# Redesigning a minibinder against a RimJ/RimL family N-acetyltransferase

The starting design was a 64-residue minibinder that laid two helices across a RimJ/RimL family protein N-acetyltransferase from Actinomycetes.

Target sequence: MPAAAHPRTDPIQTPRLVLSPVGSEDVDDLVLLYADPRVASWTGPWTPTSVAAWTHEMAARWTTDGVGKWMARNRADGSLVGRGGFTRFDLAGEAVLELGWVIRDALTGRGYATEVGRAALAWADEHEAGTPVVAFTEVHNHASRAVMRRLGMRPARLIRREGLIEGRPGLHPDAPFALYRAS

Starting binder sequence: LNEKLEKIHLRAIDDISDALAVEVAIVILSETDPERIRRRFERLAEKFTGPDDQEFLRRLIRAI

Modelled complex:
């Protein structure tokens, strides 16, 4: 199939970024992204092997699911900014898209997560119209909730997920998360 | 009951301390007995003394 004939996987241009579907060639960049201690503090420890497995799975999801994650790179020089995008998710029997992002620690606080999220939401409006979009994070993750608000998402539920509890070490199987929904 | 408490929590989540947001969410997700819920919120009100935290806990207790 010609690469240019697939609008769902065409790169997305934003004011500062190019978003390209995650491919197997992105493993090394994602290993570096997930090795960042601040990233690891929210996601738990990653190994190069586990990042590679995740990367191959996410790349395959573009084919099997028609949605997936994008690598976000600076338009001017191609340098890695982060990654973001969708996974198909079952929310208590409702089929939704889960929106997520990870930004390099040195580049946080510059509006990149919001820029990625806006582009992803516009993509979903075009290619996944009628599929609800959610995002969720630990209830104490103020920075991620702020991005969700800037994207116009509204808090809708408290849910239990494997994650962090403020003031308690380690991963917990039933940590409290705030779930936000796109309008 | 817990759906009502969840709405109050979510409306206030950006105004209260993160530690209180976590503790209240745990109560809402784990408890079903209104008497137990009220007692746990009352104990949190002894611990979290900031004015926004106190107002939030008062709203929760009144809703029970």
């Amino acid at each position: 199939m010609p690469a240019a004939a697939h609008p769902r996987t065409d790169p997305i241009q934003t004011p500062r970024l190019v978003l390209s579907p995650v491919g197997s060639e992105d493993v090394d960049d994602l290993v570096l992204l997930y090795a960042d201690p601040r990233v690891a503090s929210w996601t738990g420890p990653w190994t190069p092997t586990s990042v590679a497995a995740w990367t191959h799975e996410m790349a395959a999801r573009w084919t099997t699911d028609g949605v997936g994650k994008w690598m976000a790179r600076n338009r001017a020089d191609g340098s890695l900014v982060g990654r973001g995008g969708f996974t198909r998710f079952d929310l208590a029997g409702e089929a939704v898209l889960e929106l997520g992002w990870v930004i390099r620690d040195a580049l946080t606080g510059r509006g990149y997560a919001t820029e990625v999220g806006r582009a992803a939401l516009a993509w979903a409006d075009e290619h996944e119209a009628g599929t609800p979009v959610v995002a969720f994070t630990e209830v104490h993750n103020h920075a991620s909730r702020a991005v969700m608000r800037r994207l116009g998402m509204r808090p809708a539920r408290l849910i239990r997920r494997e994650g962090l509890i403020e003031g308690r070490p380690g991963l917990h199987p039933d940590a409290p998360f705030a779930l936000y929904r796109a309008s | 009951l817990n759906e009502k408490l969840e709405k109050i929590h979510l409306r206030a989540i950006d105004d209260i301390s993160d530690a209180l947001a976590v503790e209240v969410a745990i109560v809402i997700l784990s408890e079903t007995d209104p008497e137990r819920i009220r007692r746990r919120f009352e104990r949190l009100a002894e611990k979290f003394t900031g004015p926004d935290d106190q107002e939030f806990l008062r709203r929760l207790i009144r809703a029970i």

On binder helix 1, E6, H9 and L10 lay along a target strand that includes L158. Further on, binder I13 touched target V139 and R145, and binder D14 formed salt bridges with target R145 and R149. Helix 2 ran from the target's H140 loop toward L158, R160 and P176, with binder E23 pairing with target R168.

All structures and changes in binding described here were computed, and none was confirmed by measurement. Each round introduced one mutation into the parent sequence, meaning the best design up to that point.

## Side chains across both helices

In the first round, L29M was predicted to be unfavorable for binding. The leucine, on helix 2, had packed against target L158, R160 and P176 and made a backbone hydrogen bond to R160. Methionine kept everything except the L158 contact, while binder I26 lost touch with target P176 and binder I28 with L158. The flexible, unbranched side chain may have supported this cluster less well, and leucine stayed.

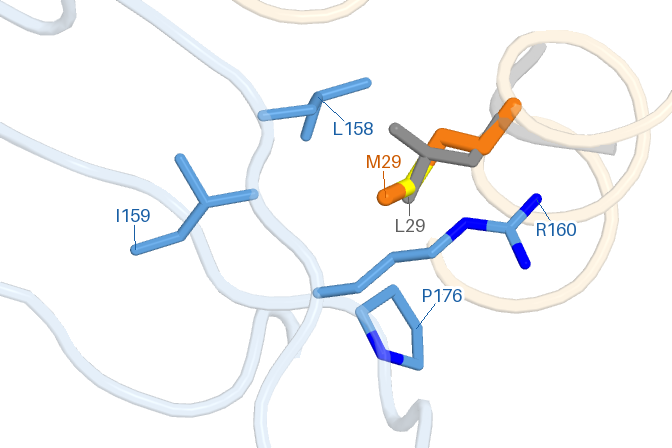
L29M beside target L158, R160 and P176, with the old side chain in gray, the new one in orange and the target's residues in blue. The close-ups each come from a single predicted structure, whose polar contacts are dashed; the text goes by what most predictions agree on, which may be fewer bonds.

As far as predicted binding went, I13M on helix 1 was neutral. Methionine preserved the contacts with target V139 and R145 and also reached A178, but binder D14 stopped packing against target R149. The gain and loss may have offset each other, and the mutation was not adopted.

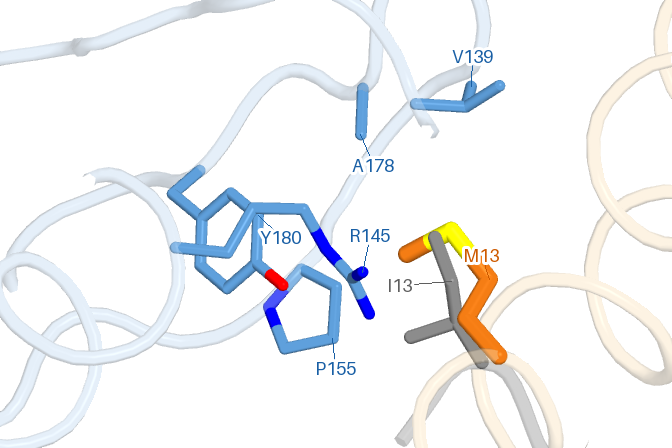
I13M with target V139, R145 and A178.

A21I, on helix 2, was a large predicted setback. The alanine had only grazed target V139, and with isoleucine the complex could not be modelled reliably. One inference is that the gap was too narrow for a branched side chain. Alanine was retained.

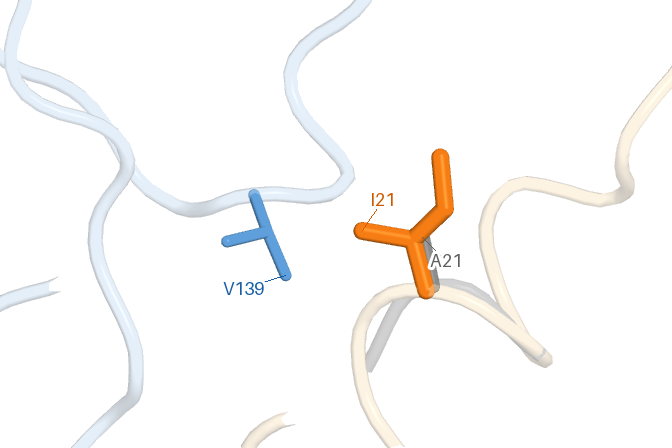
A21I laid onto the parent's pose, next to target V139.

After A19S, the binder was expected to bind about as before. This helix 2 alanine had no consistent contact with the target, and serine merely brushed target E166. A small hydroxyl at the margin apparently added little, so the parent sequence stood.

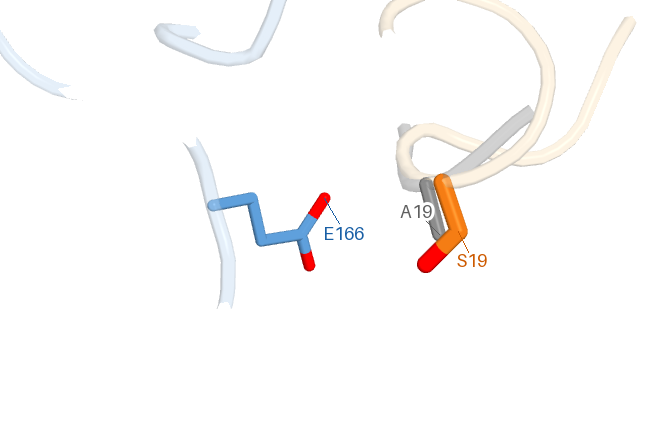
A19S near target E166.

## Helix 1 along the target strand

There was reason to expect that L10F made binding much weaker. The leucine had rested on the target strand from P155 to L158, whereas the phenylalanine variant had no dependable placement on the target. A rigid ring was probably too large for this closely fitted site, and the mutation was discarded.

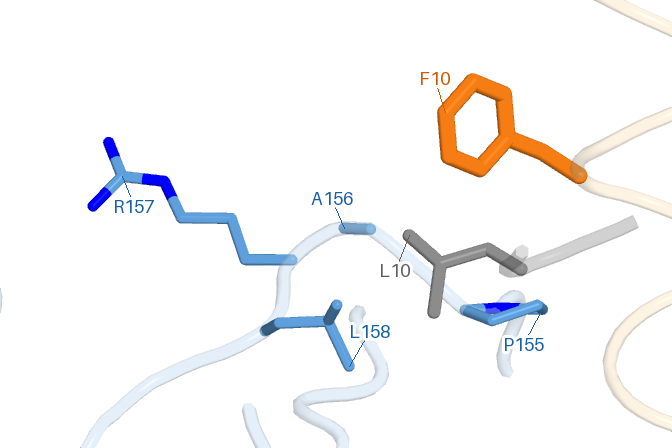
L10F superimposed on the parent's pose, with target P155, A156, R157 and L158.

The binder bearing E6M underperformed the parent sequence in the prediction. Methionine lay against target R157 and L158 as glutamate had, but lost the hydrogen bond to the L158 backbone. Binder L29 gained a contact with target I159, while binder L10, D14 and V22 lost contacts with target L158, R149 and H140, respectively. Nonpolar packing seemed a poor substitute for the carboxylate's bond, so glutamate remained.

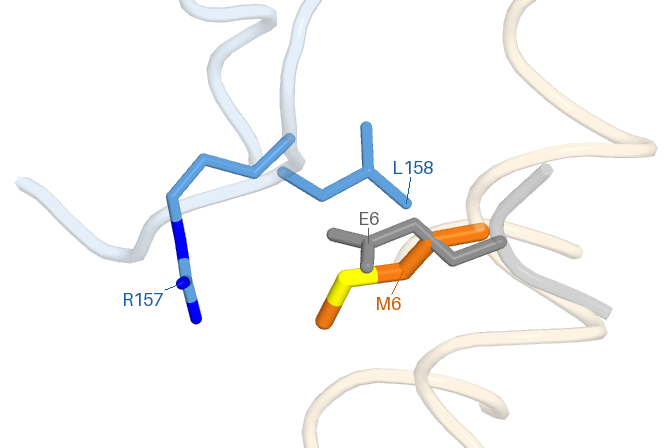
E6M against target R157 and L158.

H9L was computed to be favorable. Histidine and leucine both packed against target L158, and the neighboring binder L10 actually lost its contact with that residue. The contacts alone therefore did not explain the gain, although a nonpolar leucine plausibly suited L158 better than a polar imidazole did. H9L became part of the parent sequence.

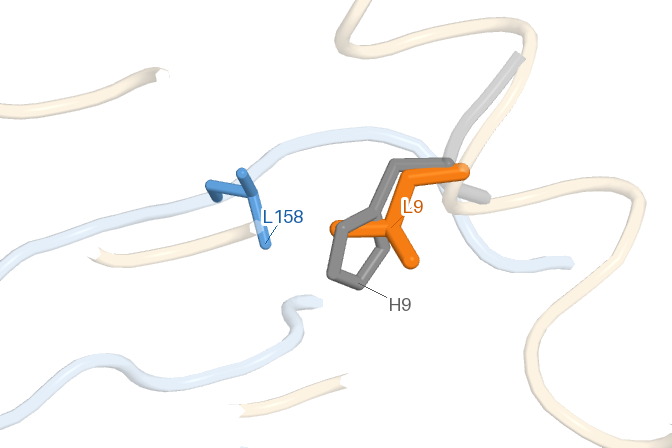
H9L next to target L158.

## Helix 2 and the target's strands and loops

For modelled binding, L29Y was detrimental. Tyrosine still touched target L158, R160 and P176, but a hydrogen bond to the target's I159 backbone replaced the binder's backbone bond to R160. Distant contacts shifted too. Binder I13 traded target R145 for P155, and binder D14 gained a hydrogen bond to target Y180. Binder E6 left target R157, and binder E23 lost its salt bridge to target R168. Accommodating the hydroxyl may have displaced the binder, and the mutation was rejected.

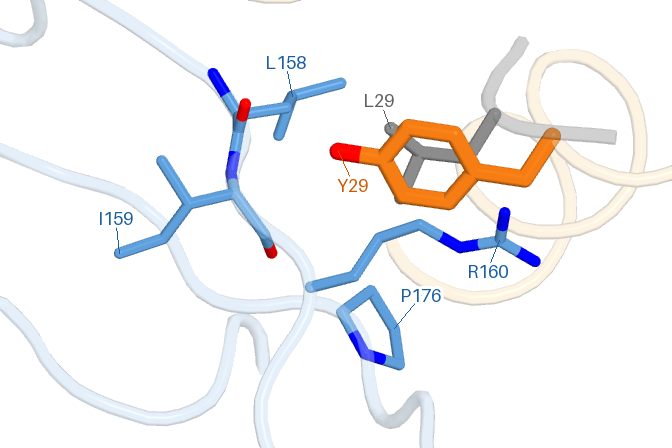
L29Y among target L158, I159, R160 and P176.

L29F amounted to a neutral change in the prediction. Phenylalanine kept the leucine's packing and its backbone bond to target R160. Binder L10 regained target L158 as binder I28 lost it, and binder D18 was no longer close to the like charge of target E166. Thus an aromatic ring could fit here. Leucine and phenylalanine both combined L158 packing with the R160 bond, whereas methionine and tyrosine each lacked one, which may explain the series. With no clear gain, leucine stayed.

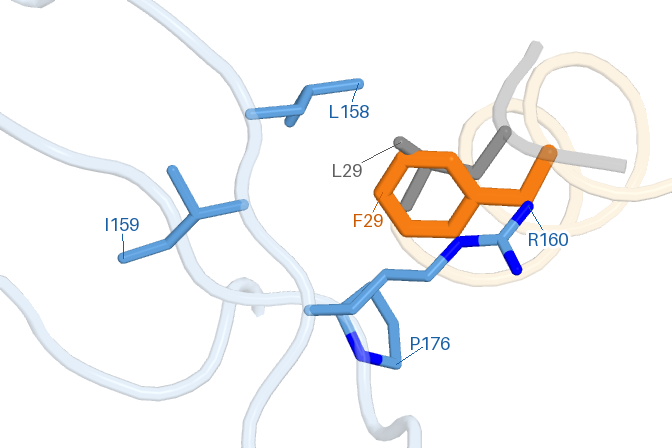
L29F among target L158, I159, R160 and P176.

After V22Q, the binder was predicted to bind much more tightly. Valine had simply packed against target V139 and H140. The longer glutamine hydrogen-bonded to target H140 and to the backbone of E166, and packed against I165 and E166. Binder A25 also came into contact with target V139, and binder D18 no longer sat close to the negative charge of E166. An amide can both donate and accept hydrogen bonds, which probably let it bridge these two target loops. V22Q was carried forward alongside H9L.

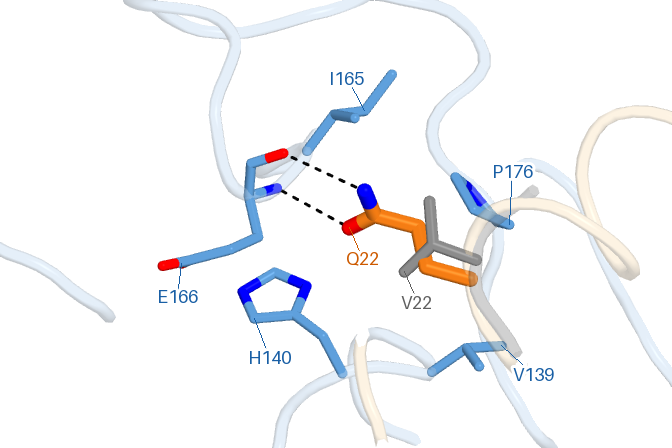
V22Q with target V139, H140, I165 and E166.

The calculations gave reason to expect weaker binding from I26V. Both side chains packed against target P176, so the contacts offered no clear explanation. Valine is one carbon smaller and may have filled the space less completely. Isoleucine was kept.

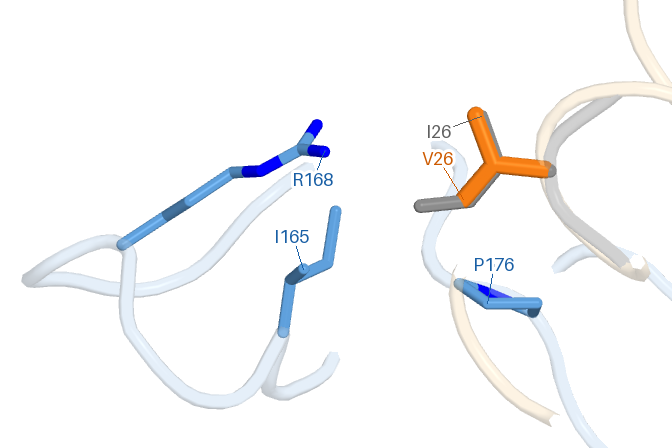
I26V near target I165, R168 and P176.

## Around target L158 and H142

The binder bearing E6I was predicted to fall short of the parent sequence. Isoleucine touched target L158 but lost both the R157 contact and the hydrogen bond to the L158 backbone. Binder I28 also lost contact with L158. As with methionine, removing the carboxylate was the likely cost, and the mutation was dropped.

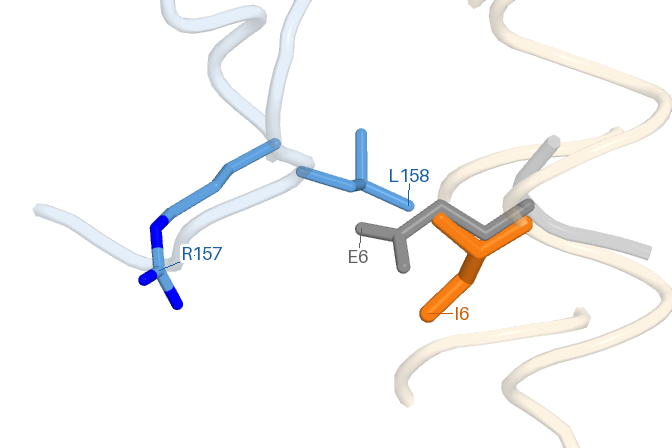
E6I beside target R157 and L158.

A25I, on helix 2, was strongly unfavorable in the computation. The alanine had nestled against target V139 and L158, and the variant yielded no trustworthy bound arrangement. Like position 21 one turn away, this site probably lay too close to the target to admit isoleucine. The parent sequence was unchanged.

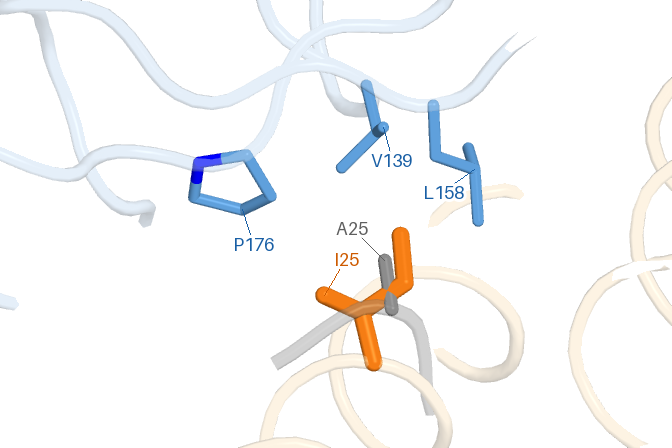
A25I with target V139, L158 and P176.

In terms of predicted binding, E6W was highly detrimental. Tryptophan packed against target R157 and L158 without the hydrogen bond to the L158 backbone, and binder D18 lost a hydrogen bond to target H142. The bulky ring may have compounded the loss of the acid by disturbing the binder's seating. It was not retained.

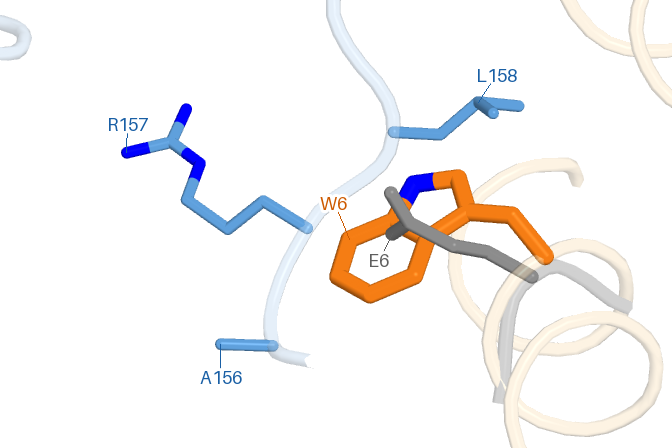
E6W alongside target A156, R157 and L158.

E6D came out as a neutral change in the model. Although shorter, aspartate reproduced the packing against target R157 and L158 and the hydrogen bond to the L158 backbone. Of the residues tried here, only the acids made that bond, which suggested that the carboxylate mattered more than its reach. Glutamate remained in the parent sequence.

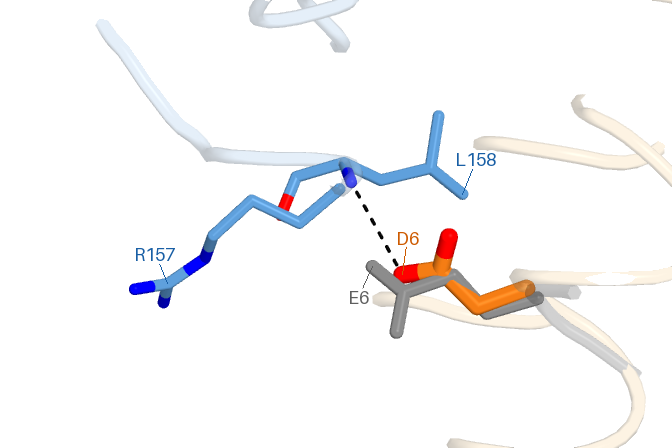
E6D alongside target R157 and L158.

After D18E, the binder was expected to bind more loosely. In the parent sequence, this helix 2 aspartate packed against target H140 and H142, hydrogen-bonded to H142 and formed a salt bridge with R145. Glutamate kept only the packing against H142. Binder I13 also lost a backbone hydrogen bond to target R145, and binder A25 lost contact with target V139. The extra methylene probably carried the charge out of position, so aspartate was kept.

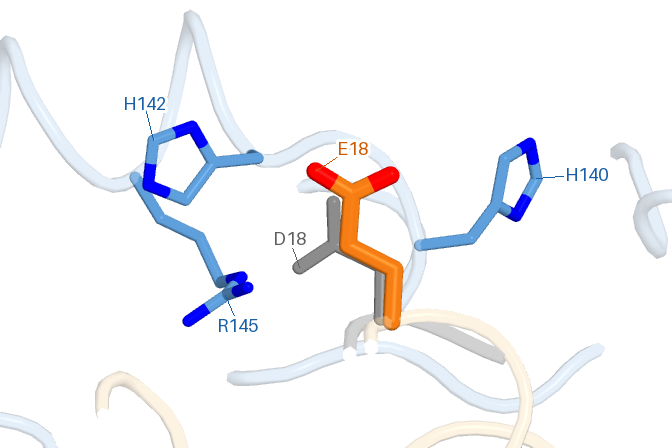
D18E with target H140, H142 and R145.

## What the target asked of a binder

The best design combined H9L and V22Q. It was predicted to bind far better than the starting design, and its interface was modelled with confidence.

Final binder sequence: LNEKLEKILLRAIDDISDALAQEVAIVILSETDPERIRRRFERLAEKFTGPDDQEFLRRLIRAI

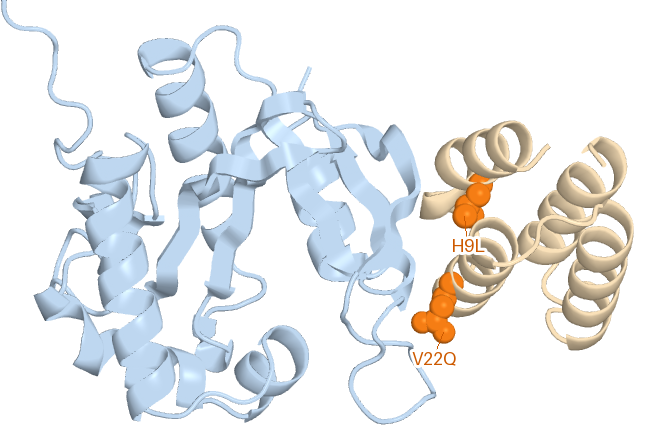
The whole final complex, with the target in pale blue, the binder in pale orange and the side chains that differ from the start as orange spheres.

The predictions favored a nonpolar patch over target L158 and P176 and the adjoining strand. On the binder, this meant leucine at positions 9 and 10, isoleucine at 26, and leucine or phenylalanine at 29, with I28 also touching L158. Position 13 accepted either isoleucine or methionine, and position 19 either alanine or serine.

Around that patch, the predictions favored well-placed polar groups. These were glutamine at binder position 22, linking target H140 and E166; either acid at 6, bonding to the target's L158 backbone; and the short aspartate at 18, meeting target H142 and R145. Binder D14 and E23 supplied salt bridges to target arginines, although neither was varied.

The changes to avoid, by these predictions, were above all added bulk: isoleucine for the binder's alanines at 21 and 25, phenylalanine at 10 and tryptophan at 6. Smaller predicted penalties came from methionine or isoleucine at 6, glutamate at 18, valine at 26, and methionine or tyrosine at 29.